Engineer: The target is a DNA-binding MarR family transcriptional regulator from Pseudomonadota.

Target sequence: MTEPKLSPAFPAGPISSEIARDCLFTRTRQLSRFLTAIYDDAFRPFGINAPQFSLLVLIVDLGPLTRSDLGRSNQHDRSTLTRNLQPLIAQGWVEETREAGDRRIRLLSLTERGNALLREAASAWQAAQARAKAQLGEHGARALMELAGTLPRRAG

Starting minibinder: PWWAHYGLSDSELRRAARDPEFAERLRRRFRAALRALGEIDDDEDDEELADEIFEALMEDFIPEHLA

Predicted complex (target, then binder):
């Protein structure tokens, strides 16, 4: 008699309900989608989304810098970075120019129009921050920031 | 759409997704548009960058289906 091959059936009942309710992976993704929508809504009048706004801010904070450096800092592969970056260049908010000392190096920076966009969108970001905090609650927002601050850095 | 800045249309991108010969012509037009706007120069590194941008555009535009 061979014991019937029991595929480890996923337990019905209490454990499957626990997973549906308590999975940290699922909840983290829900939270990310929820927050992203708040920021996307706030930025819609400016014709950008949350990832694009974050990219503009990163370029201001760290730039001028290469696409490789930006990809490393933003933890995106080159293709994902290009998809988010090229619309910003096409709109005239970001420029990419050759370095004076080495023409093989191209550096990203904000144009005057890009800087103006960030200044105009600053109040929209503050409103999104306030709405996100109101939805998370003060303790939820603080916990999120503490957790994010303690996580290991990812290699670029 | 942002690719309109470079003279590309949605119908051309859809055709390029299913017609490799047309895609190659469209890629060359895109490169020429980038150059005319001063976003790239006439060297190998910039041509490679232009091709990367075009490929990323196509991946964004038509993920798995042809129109």
């Amino acid at each position: 008699m061979t014991e019937p091959k029991l595929s480890p059936a996923f337990p019905a009942g209490p454990i499957s309900s626990e997973i549906a309710r308590d999975c940290l992976f699922t909840r983290t993704r829900q939270l990310s989608r929820f927050l992203t929508a708040i920021y996307d809504d706030a930025f819609r009048p400016f014709g950008i989304n949350a990832p694009q706004f974050s990219l503009l801010v990163l370029i201001v904070d760290l730039g001028p810098l290469t696409r490789s450096d930006l990809g490393r800092s933003n933890q995106h592969d080159r293709s994902t970075l290009t998809r988010n970056l090229q619309p910003l260049i096409a709109q005239g908010w970001v420029e990419e120019t050759r370095e004076a000392g080495d023409r093989r190096i191209r550096l990203l920076s904000l144009t005057e129009r890009g800087n103006a966009l960030l200044r105009e969108a600053a109040s929209a970001w503050q409103a999104a921050q306030a709405r996100a905090k109101a939805q998370l609650g003060e303790h939820g927002a603080r916990a999120l920031m503490e957790l994010a601050g303690t996580l290991p850095r990812r290699a670029g | 759409p942002w690719w309109a800045h470079y003279g590309l249309s949605d119908s051309e991108l859809r055709r390029a997704a299913r017609d490799p010969e047309f895609a190659e012509r469209l890629r060359r037009r895109f490169r020429a548009a980038l150059r005319a706007l001063g976003e790239i120069d006439d060297d190998e590194d910039d041509e490679e960058l232009a091709d990367e941008i075009f490929e990323a555009l196509m991946e964004d535009f038509i993920p798995e289906h042809l129109a």

Analyst: Every structure and outcome here is a computed prediction, and none is a laboratory measurement.

Engineer: We begin with p.Ala56Leu, in the binder's fourth helix, where alanine rests against the target's Thr82. What happens?

Analyst: Computed binding goes up, and this becomes the parent sequence. Leu56 reaches across the target's Ser79, Thr82 and Arg83. The binder's Ile53 loses contact with Thr82, and its Glu59 loses a hydrogen bond to Ser79, but the larger nonpolar side chain probably compensates by covering more of the target helix.

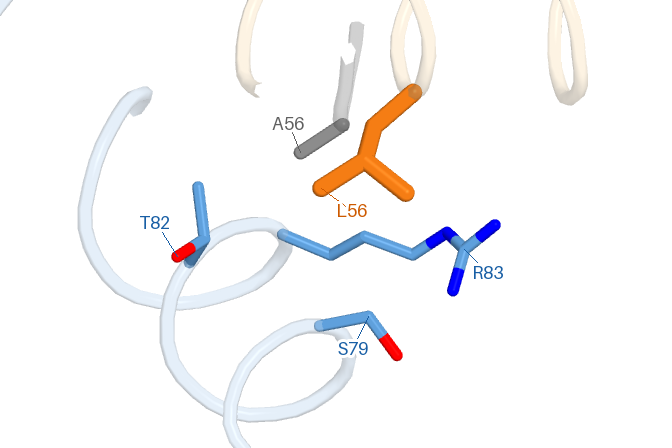
The p.Ala56Leu site beside target Ser79, Thr82 and Arg83, with the old side chain gray, the new one orange and target residues blue. In every panel, a dashed line is a polar contact in that particular model; the text follows the consensus of the predictions, so the two can differ.

Engineer: Next is p.His5Thr + p.Asp46Thr. His5, in the binder's first helix, touches target Ala90, while Asp46, in the fourth, forms salt bridges with target Arg98 and Arg106.

Analyst: The pair is predicted to be beneficial, and both mutations carry forward. Thr5 still touches Ala90, and Thr46 lies against Arg106. The binder's Asp43 gains close contact with Arg98, and its Asp45 forms a salt bridge there, so neighboring acids may cover for Asp46. Neither mutation can take the credit alone.

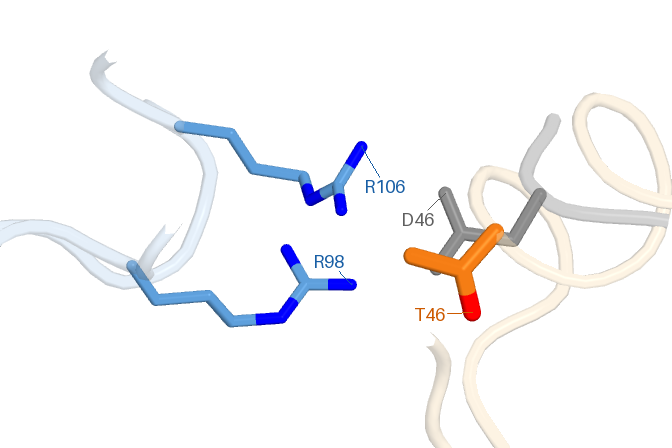
The p.Asp46Thr site with target Arg98 and Arg106.

Engineer: What about p.Glu52Pro? This fourth-helix glutamate lies along the target's Arg78 and pairs with its charge.

Analyst: Computed binding drops sharply, and no reliable bound arrangement emerges. Proline removes the negative charge and lacks the backbone NH that a helix uses for hydrogen bonding. Either could matter. The parent sequence stays.

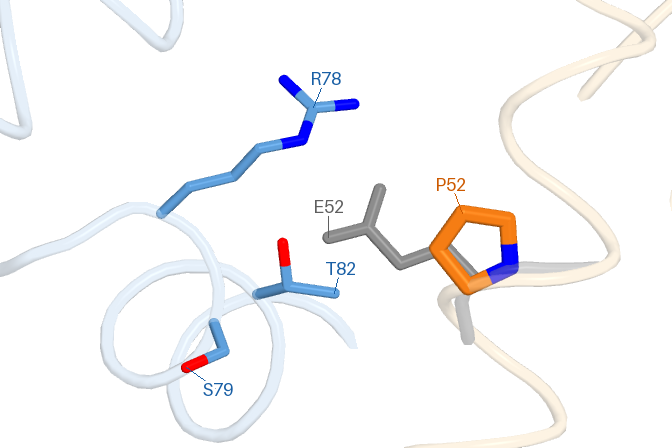
The p.Glu52Pro variant overlaid on the parent's pose, near target Arg78, Ser79 and Thr82.

Engineer: In a binder loop, Glu39 hydrogen-bonds to target Gln86, touches Ile89 and makes a backbone hydrogen bond with Arg106. How does p.Glu39Asn fare?

Analyst: It is predicted to be strongly deleterious, leaving the binder's placement uncertain. Asparagine is both shorter and uncharged, and this round cannot separate those effects. We keep glutamate.

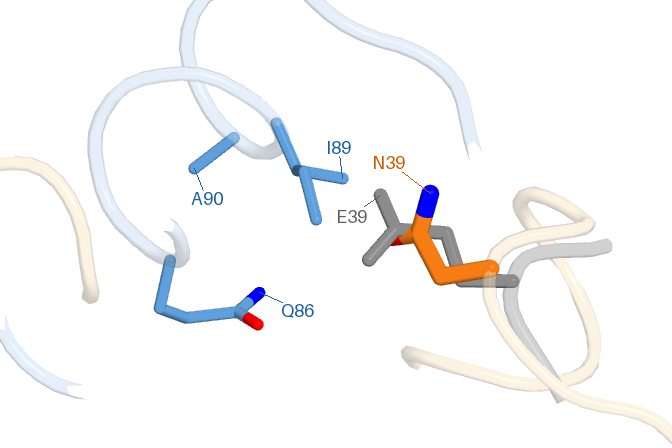
The p.Glu39Asn site with target Gln86, Ile89 and Ala90.

Engineer: Now take p.Asp60Leu. In the binder's fourth helix, Asp60 sits against target Arg83 and forms a salt bridge with it.

Analyst: The variant is predicted to bind far more weakly, without a dependable docking position, so it is dropped. Leucine could touch the arginine's carbon chain but cannot pair with its charged tip, which is probably what this position needs.

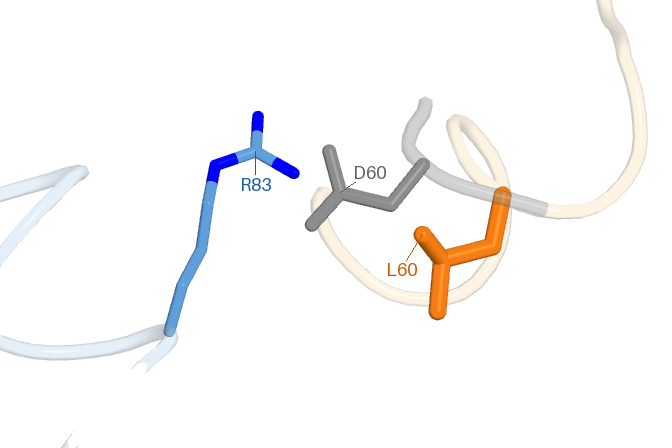
The p.Asp60Leu site beside target Arg83.

Engineer: The binder's loop residue Asp41 makes salt bridges with target Arg98 and Arg103. What does p.Asp41Tyr do?

Analyst: Computed binding goes down, and Asp41 stays. Tyrosine lies against Arg98, but the salt bridges at this position vanish. The binder also loses Asp43's close contact and Asp45's salt bridge with Arg98. An aromatic ring seems a poor substitute for an acid among these arginines.

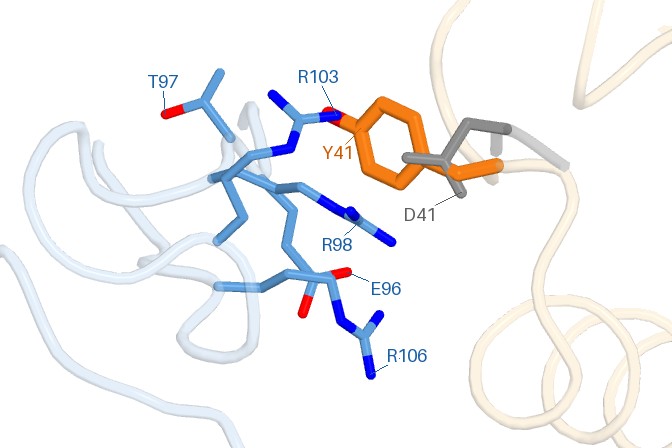
The p.Asp41Tyr site with target residues including Arg98, Arg103 and Arg106.

Engineer: Back at the binder's Glu52, the partner of target Arg78, what comes of p.Glu52Gln?

Analyst: Computed binding falls a long way, so it isn't kept. Gln52 only grazes the target's Arg78, Ser79 and Thr82, and the same Asp43 and Asp45 contacts with Arg98 disappear. Glutamine has nearly glutamate's shape and suits a helix, which points to the charge as the important feature. That would fit the proline result too.

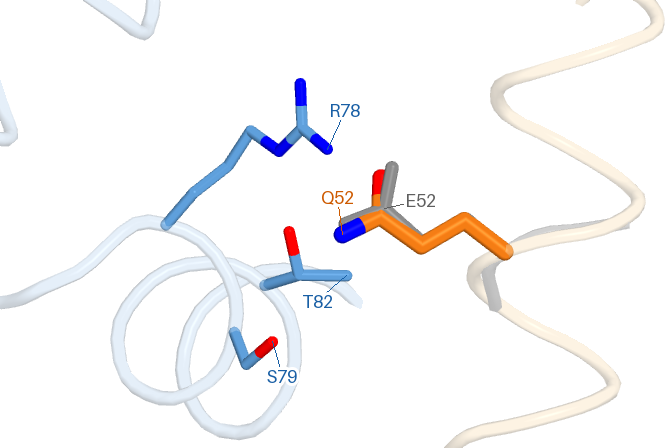
The p.Glu52Gln site with target Arg78, Ser79 and Thr82.

Engineer: Consider p.Leu34Arg + p.Leu56Ala. Leu34, in the binder's third helix, just brushes target Gln86, while Leu56 covers Ser79, Thr82 and Arg83.

Analyst: Together they are predicted to be highly deleterious, and no convincing complex forms. Alanine gives up the reach gained in the first round, while arginine brings positive charge toward an arginine-rich surface and might disturb the binder's fold. Their shares are unknown, and both leucines remain.

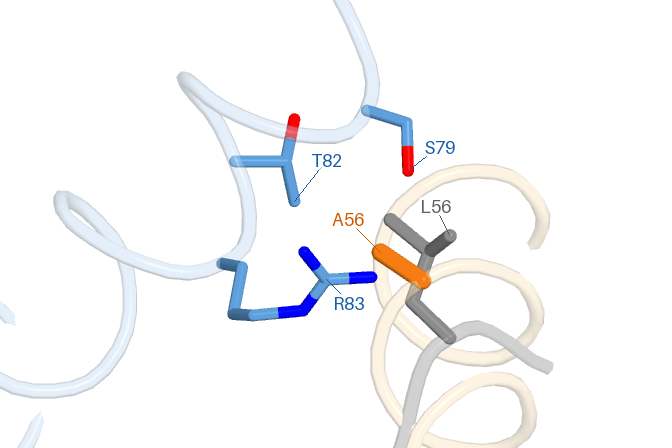
The p.Leu56Ala site with target Ser79, Thr82 and Arg83.

Engineer: And p.Leu49Asn? This leucine in the binder's fourth helix leans on target Arg67.

Analyst: That variant is predicted to bind more weakly and is set aside. Asn49 hydrogen-bonds to target Arg78 instead of touching Arg67. The new bond apparently doesn't repay the lost nonpolar contact, and asparagine is also less favorable in a helix.

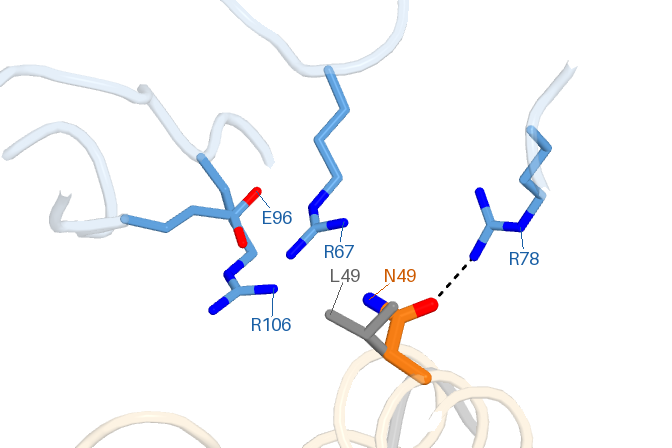
The p.Leu49Asn site with target Arg67, Arg78, Glu96 and Arg106.

Engineer: The binder's first helix gets p.Trp2Tyr + p.Tyr6Val. Trp2 covers target Gln86, Pro87 and Ala90, while Tyr6 hydrogen-bonds to Gln86 and touches Ala90.

Analyst: Computed binding goes down steeply, with no trustworthy placement, so we retain the parent sequence. Tyrosine offers a smaller ring system than tryptophan, and valine lacks Tyr6's reach and hydroxyl. Either change could loosen the hold on this patch.

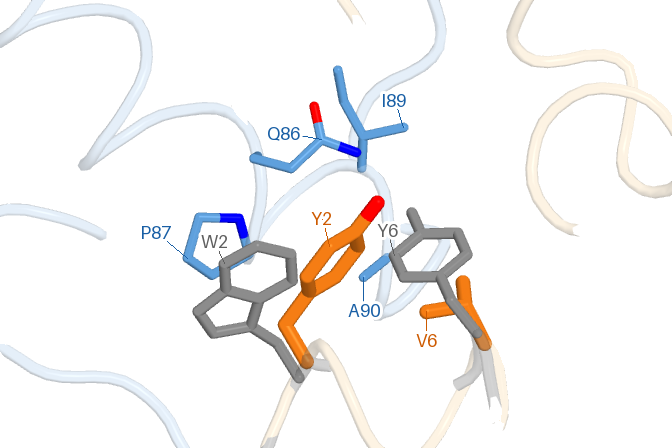
The p.Trp2Tyr + p.Tyr6Val variant superimposed on the parent's pose, by target Gln86, Pro87, Ile89 and Ala90.

Engineer: How about p.Trp2Leu + p.Asp41Ser? That changes the binder's tryptophan over target Gln86, Pro87 and Ala90, and its acid paired with Arg98 and Arg103.

Analyst: The combination is predicted to bind much more weakly and is discarded. Its position on the target is unresolved. Losing the acid may hurt, as the tyrosine variant suggested, but the smaller side chain at position 2 could also be responsible.

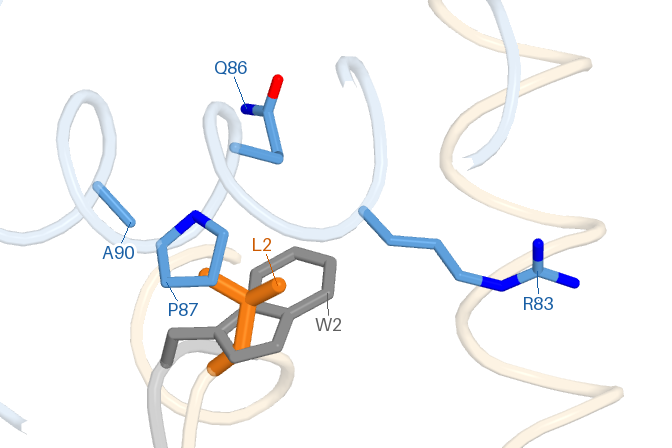
The p.Trp2Leu site overlaid on the parent's pose, with target Arg83, Gln86, Pro87 and Ala90.

Engineer: Then comes p.Thr46Asp + p.Leu56Ala, restoring starting residues in the binder. Thr46 currently touches target Arg106, and Leu56 spans Ser79, Thr82 and Arg83.

Analyst: This is predicted to be strongly deleterious, and the parent sequence stands. Asp46 regains its salt bridges with Arg98 and Arg106, while Ala56 touches only Thr82. The binder's Ile53 and Glu59 recover their starting contacts and Leu49 meets Arg106, but Asp43's close contact and Asp45's salt bridge with Arg98 go. The first round suggests that losing leucine contributes, though Asp46's share is unclear. Restored salt bridges alone don't guarantee a better design.

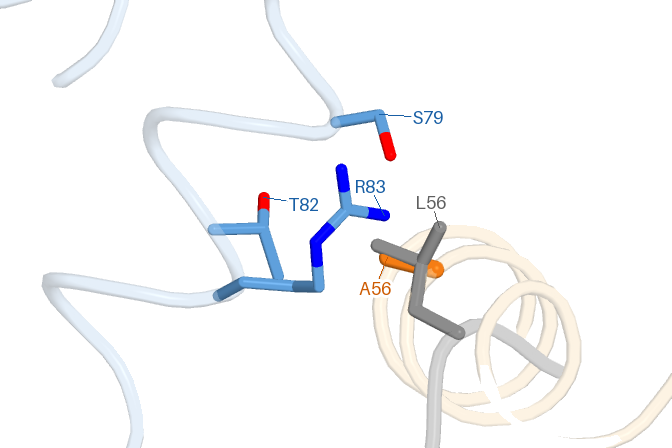
The p.Leu56Ala site in this variant, beside target Ser79, Thr82 and Arg83.

Engineer: What follows from p.Glu52Leu + p.Leu56Lys? The binder's Glu52 pairs with target Arg78, and Leu56 lies a helical turn along, against Ser79, Thr82 and Arg83.

Analyst: Computed binding is far lower, with no settled binding mode, so neither carries forward. The pair removes an acid and adds a positive charge near Arg78 and Arg83. Both changes plausibly clash with the needs of this basic surface.

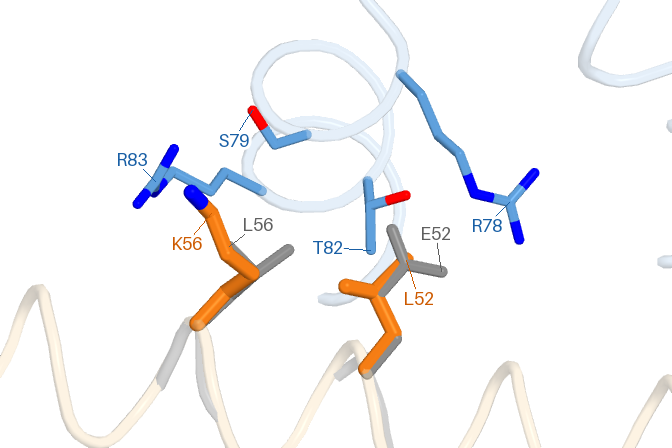
The p.Glu52Leu + p.Leu56Lys variant placed on the parent's pose, with target Arg78, Ser79, Thr82 and Arg83.

Engineer: Next, p.Tyr6Val + p.Glu59Trp. The binder's Tyr6 contacts target Gln86 and Ala90, and its fourth-helix Glu59 has a salt bridge with Arg83.

Analyst: The predicted effect is severely deleterious, and the complex is too uncertain to read contacts from. Valine cannot make the tyrosine's side-chain hydrogen bond, and tryptophan replaces a charge partner with bulk. Both variants carrying Val6 fare badly, but each has another mutation, so its role remains unproven. We keep the parent sequence.

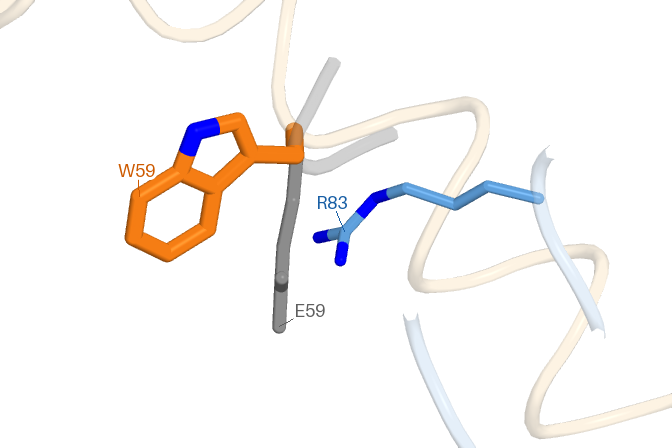
The p.Glu59Trp site superimposed on the parent's pose, beside target Arg83.

Engineer: What of p.Leu34Phe + p.Leu56Met? The binder's Leu34 hardly reaches target Gln86, whereas Leu56 sits on Ser79, Thr82 and Arg83.

Analyst: Although both replacements are nonpolar, the variant is predicted to bind far more weakly and has no credible docked structure. Phenylalanine might crowd the binder's interior, or flexible methionine might fit less snugly than leucine. The pair is not kept.

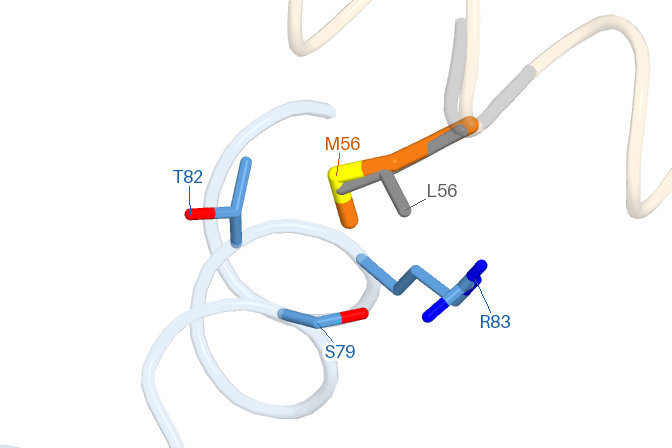
The p.Leu56Met site with target Ser79, Thr82 and Arg83.

Engineer: We return to the binder's loop with p.Glu39Gln. The glutamate has hydrogen bonds with target Gln86 and, through backbone, Arg106, and it touches Ile89.

Analyst: Computed binding goes up, making this the new parent sequence. Gln39 keeps the Ile89 contact but neither hydrogen bond. The binder's Asp45 gains a salt bridge with Arg106, while Asp60 loses close contact with Arg83 yet keeps its salt bridge. Since asparagine fared so poorly, length appears to matter more here than charge. The contacts don't fully explain why glutamine beats glutamate.

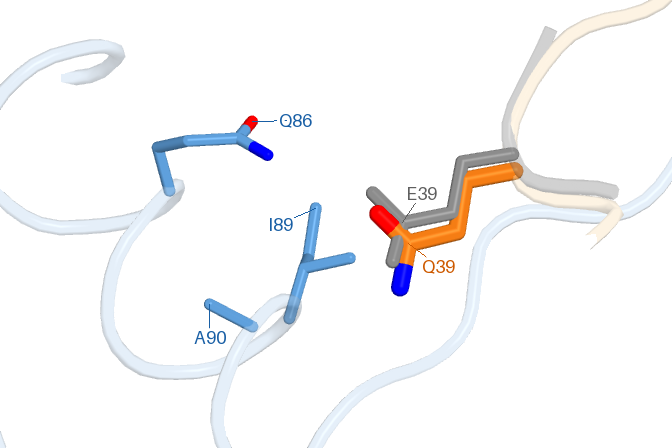
The p.Glu39Gln site with target Gln86, Ile89 and Ala90.

Engineer: The binder's Ile53, in the fourth helix, rests on target Gln86. How does p.Ile53Leu compare?

Analyst: It is predicted to be deleterious, so isoleucine stays. Leu53 still touches Gln86, and the contacts offer no explanation. The different branching may simply fit less well.

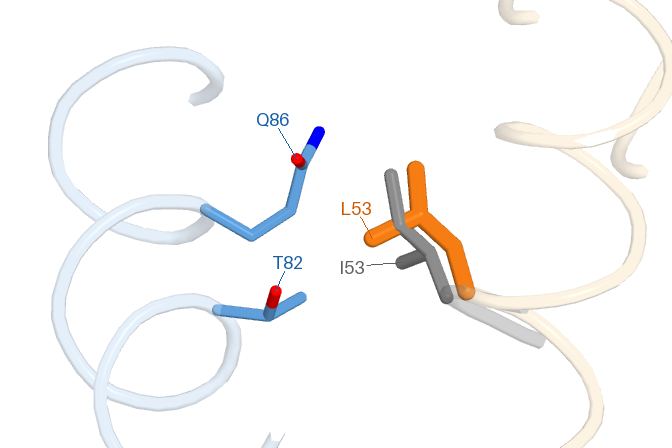
The p.Ile53Leu site with target Thr82 and Gln86.

Engineer: And p.Ile62Val, at a binder loop position with no lasting target contact?

Analyst: That is predicted to be neutral, and the parent sequence is unchanged. Val62 also stays clear of the target, which probably explains the tolerance. The binder's Asp60 regains close contact with Arg83, without an evident benefit.

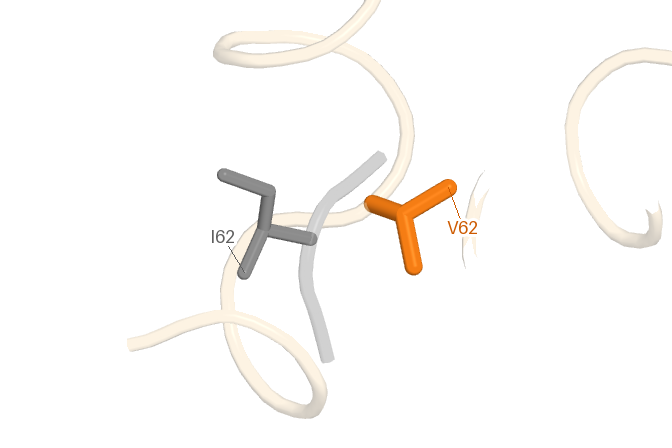
The p.Ile62Val site, with no target residue near enough to draw.

Engineer: Which design comes out best overall?

Analyst: The one carrying p.His5Thr + p.Glu39Gln + p.Asp46Thr + p.Ala56Leu. It is predicted to bind far more tightly than the starting design, with a confidently modelled interface.

Final sequence: PWWATYGLSDSELRRAARDPEFAERLRRRFRAALRALGQIDDDEDTEELADEIFELLMEDFIPEHLA

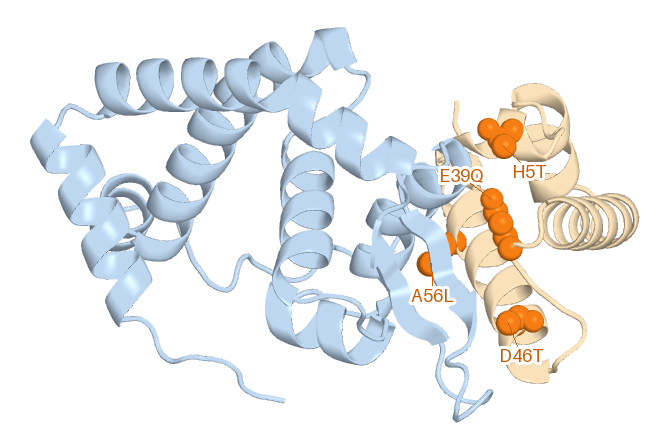
The whole final complex, with the target pale blue, the binder pale orange and side chains that differ from the start shown as orange spheres.

Engineer: So what does this target want from a binder?

Analyst: The predictions favor acids facing its arginines: binder Glu52 at Arg78, Asp60 at Arg83, and Asp41 at Arg98 and Arg103. The binder's Asp43, Asp45 and Glu59 add to that network, though none is changed alone.

They also favor well-fitted nonpolar side chains: binder Leu56 across target Ser79, Thr82 and Arg83, Leu49 on Arg67, and Ile53 on Gln86. Position 39 prefers a long, neutral glutamine beside target Ile89. The binder's aromatic Trp2 and Tyr6 cover the patch around target Gln86 and Ala90, although the evidence for them, as for Thr5, Thr46 and Leu34, comes only from paired mutations.

The predictions argue against removing the acids at binder positions 41, 52 and 60, shortening residues 39 or 56, or making position 49 polar, and more tentatively against adding positive charge. Even swapping isoleucine for leucine at position 53 lowers computed binding, so shape deserves as much attention as chemical class.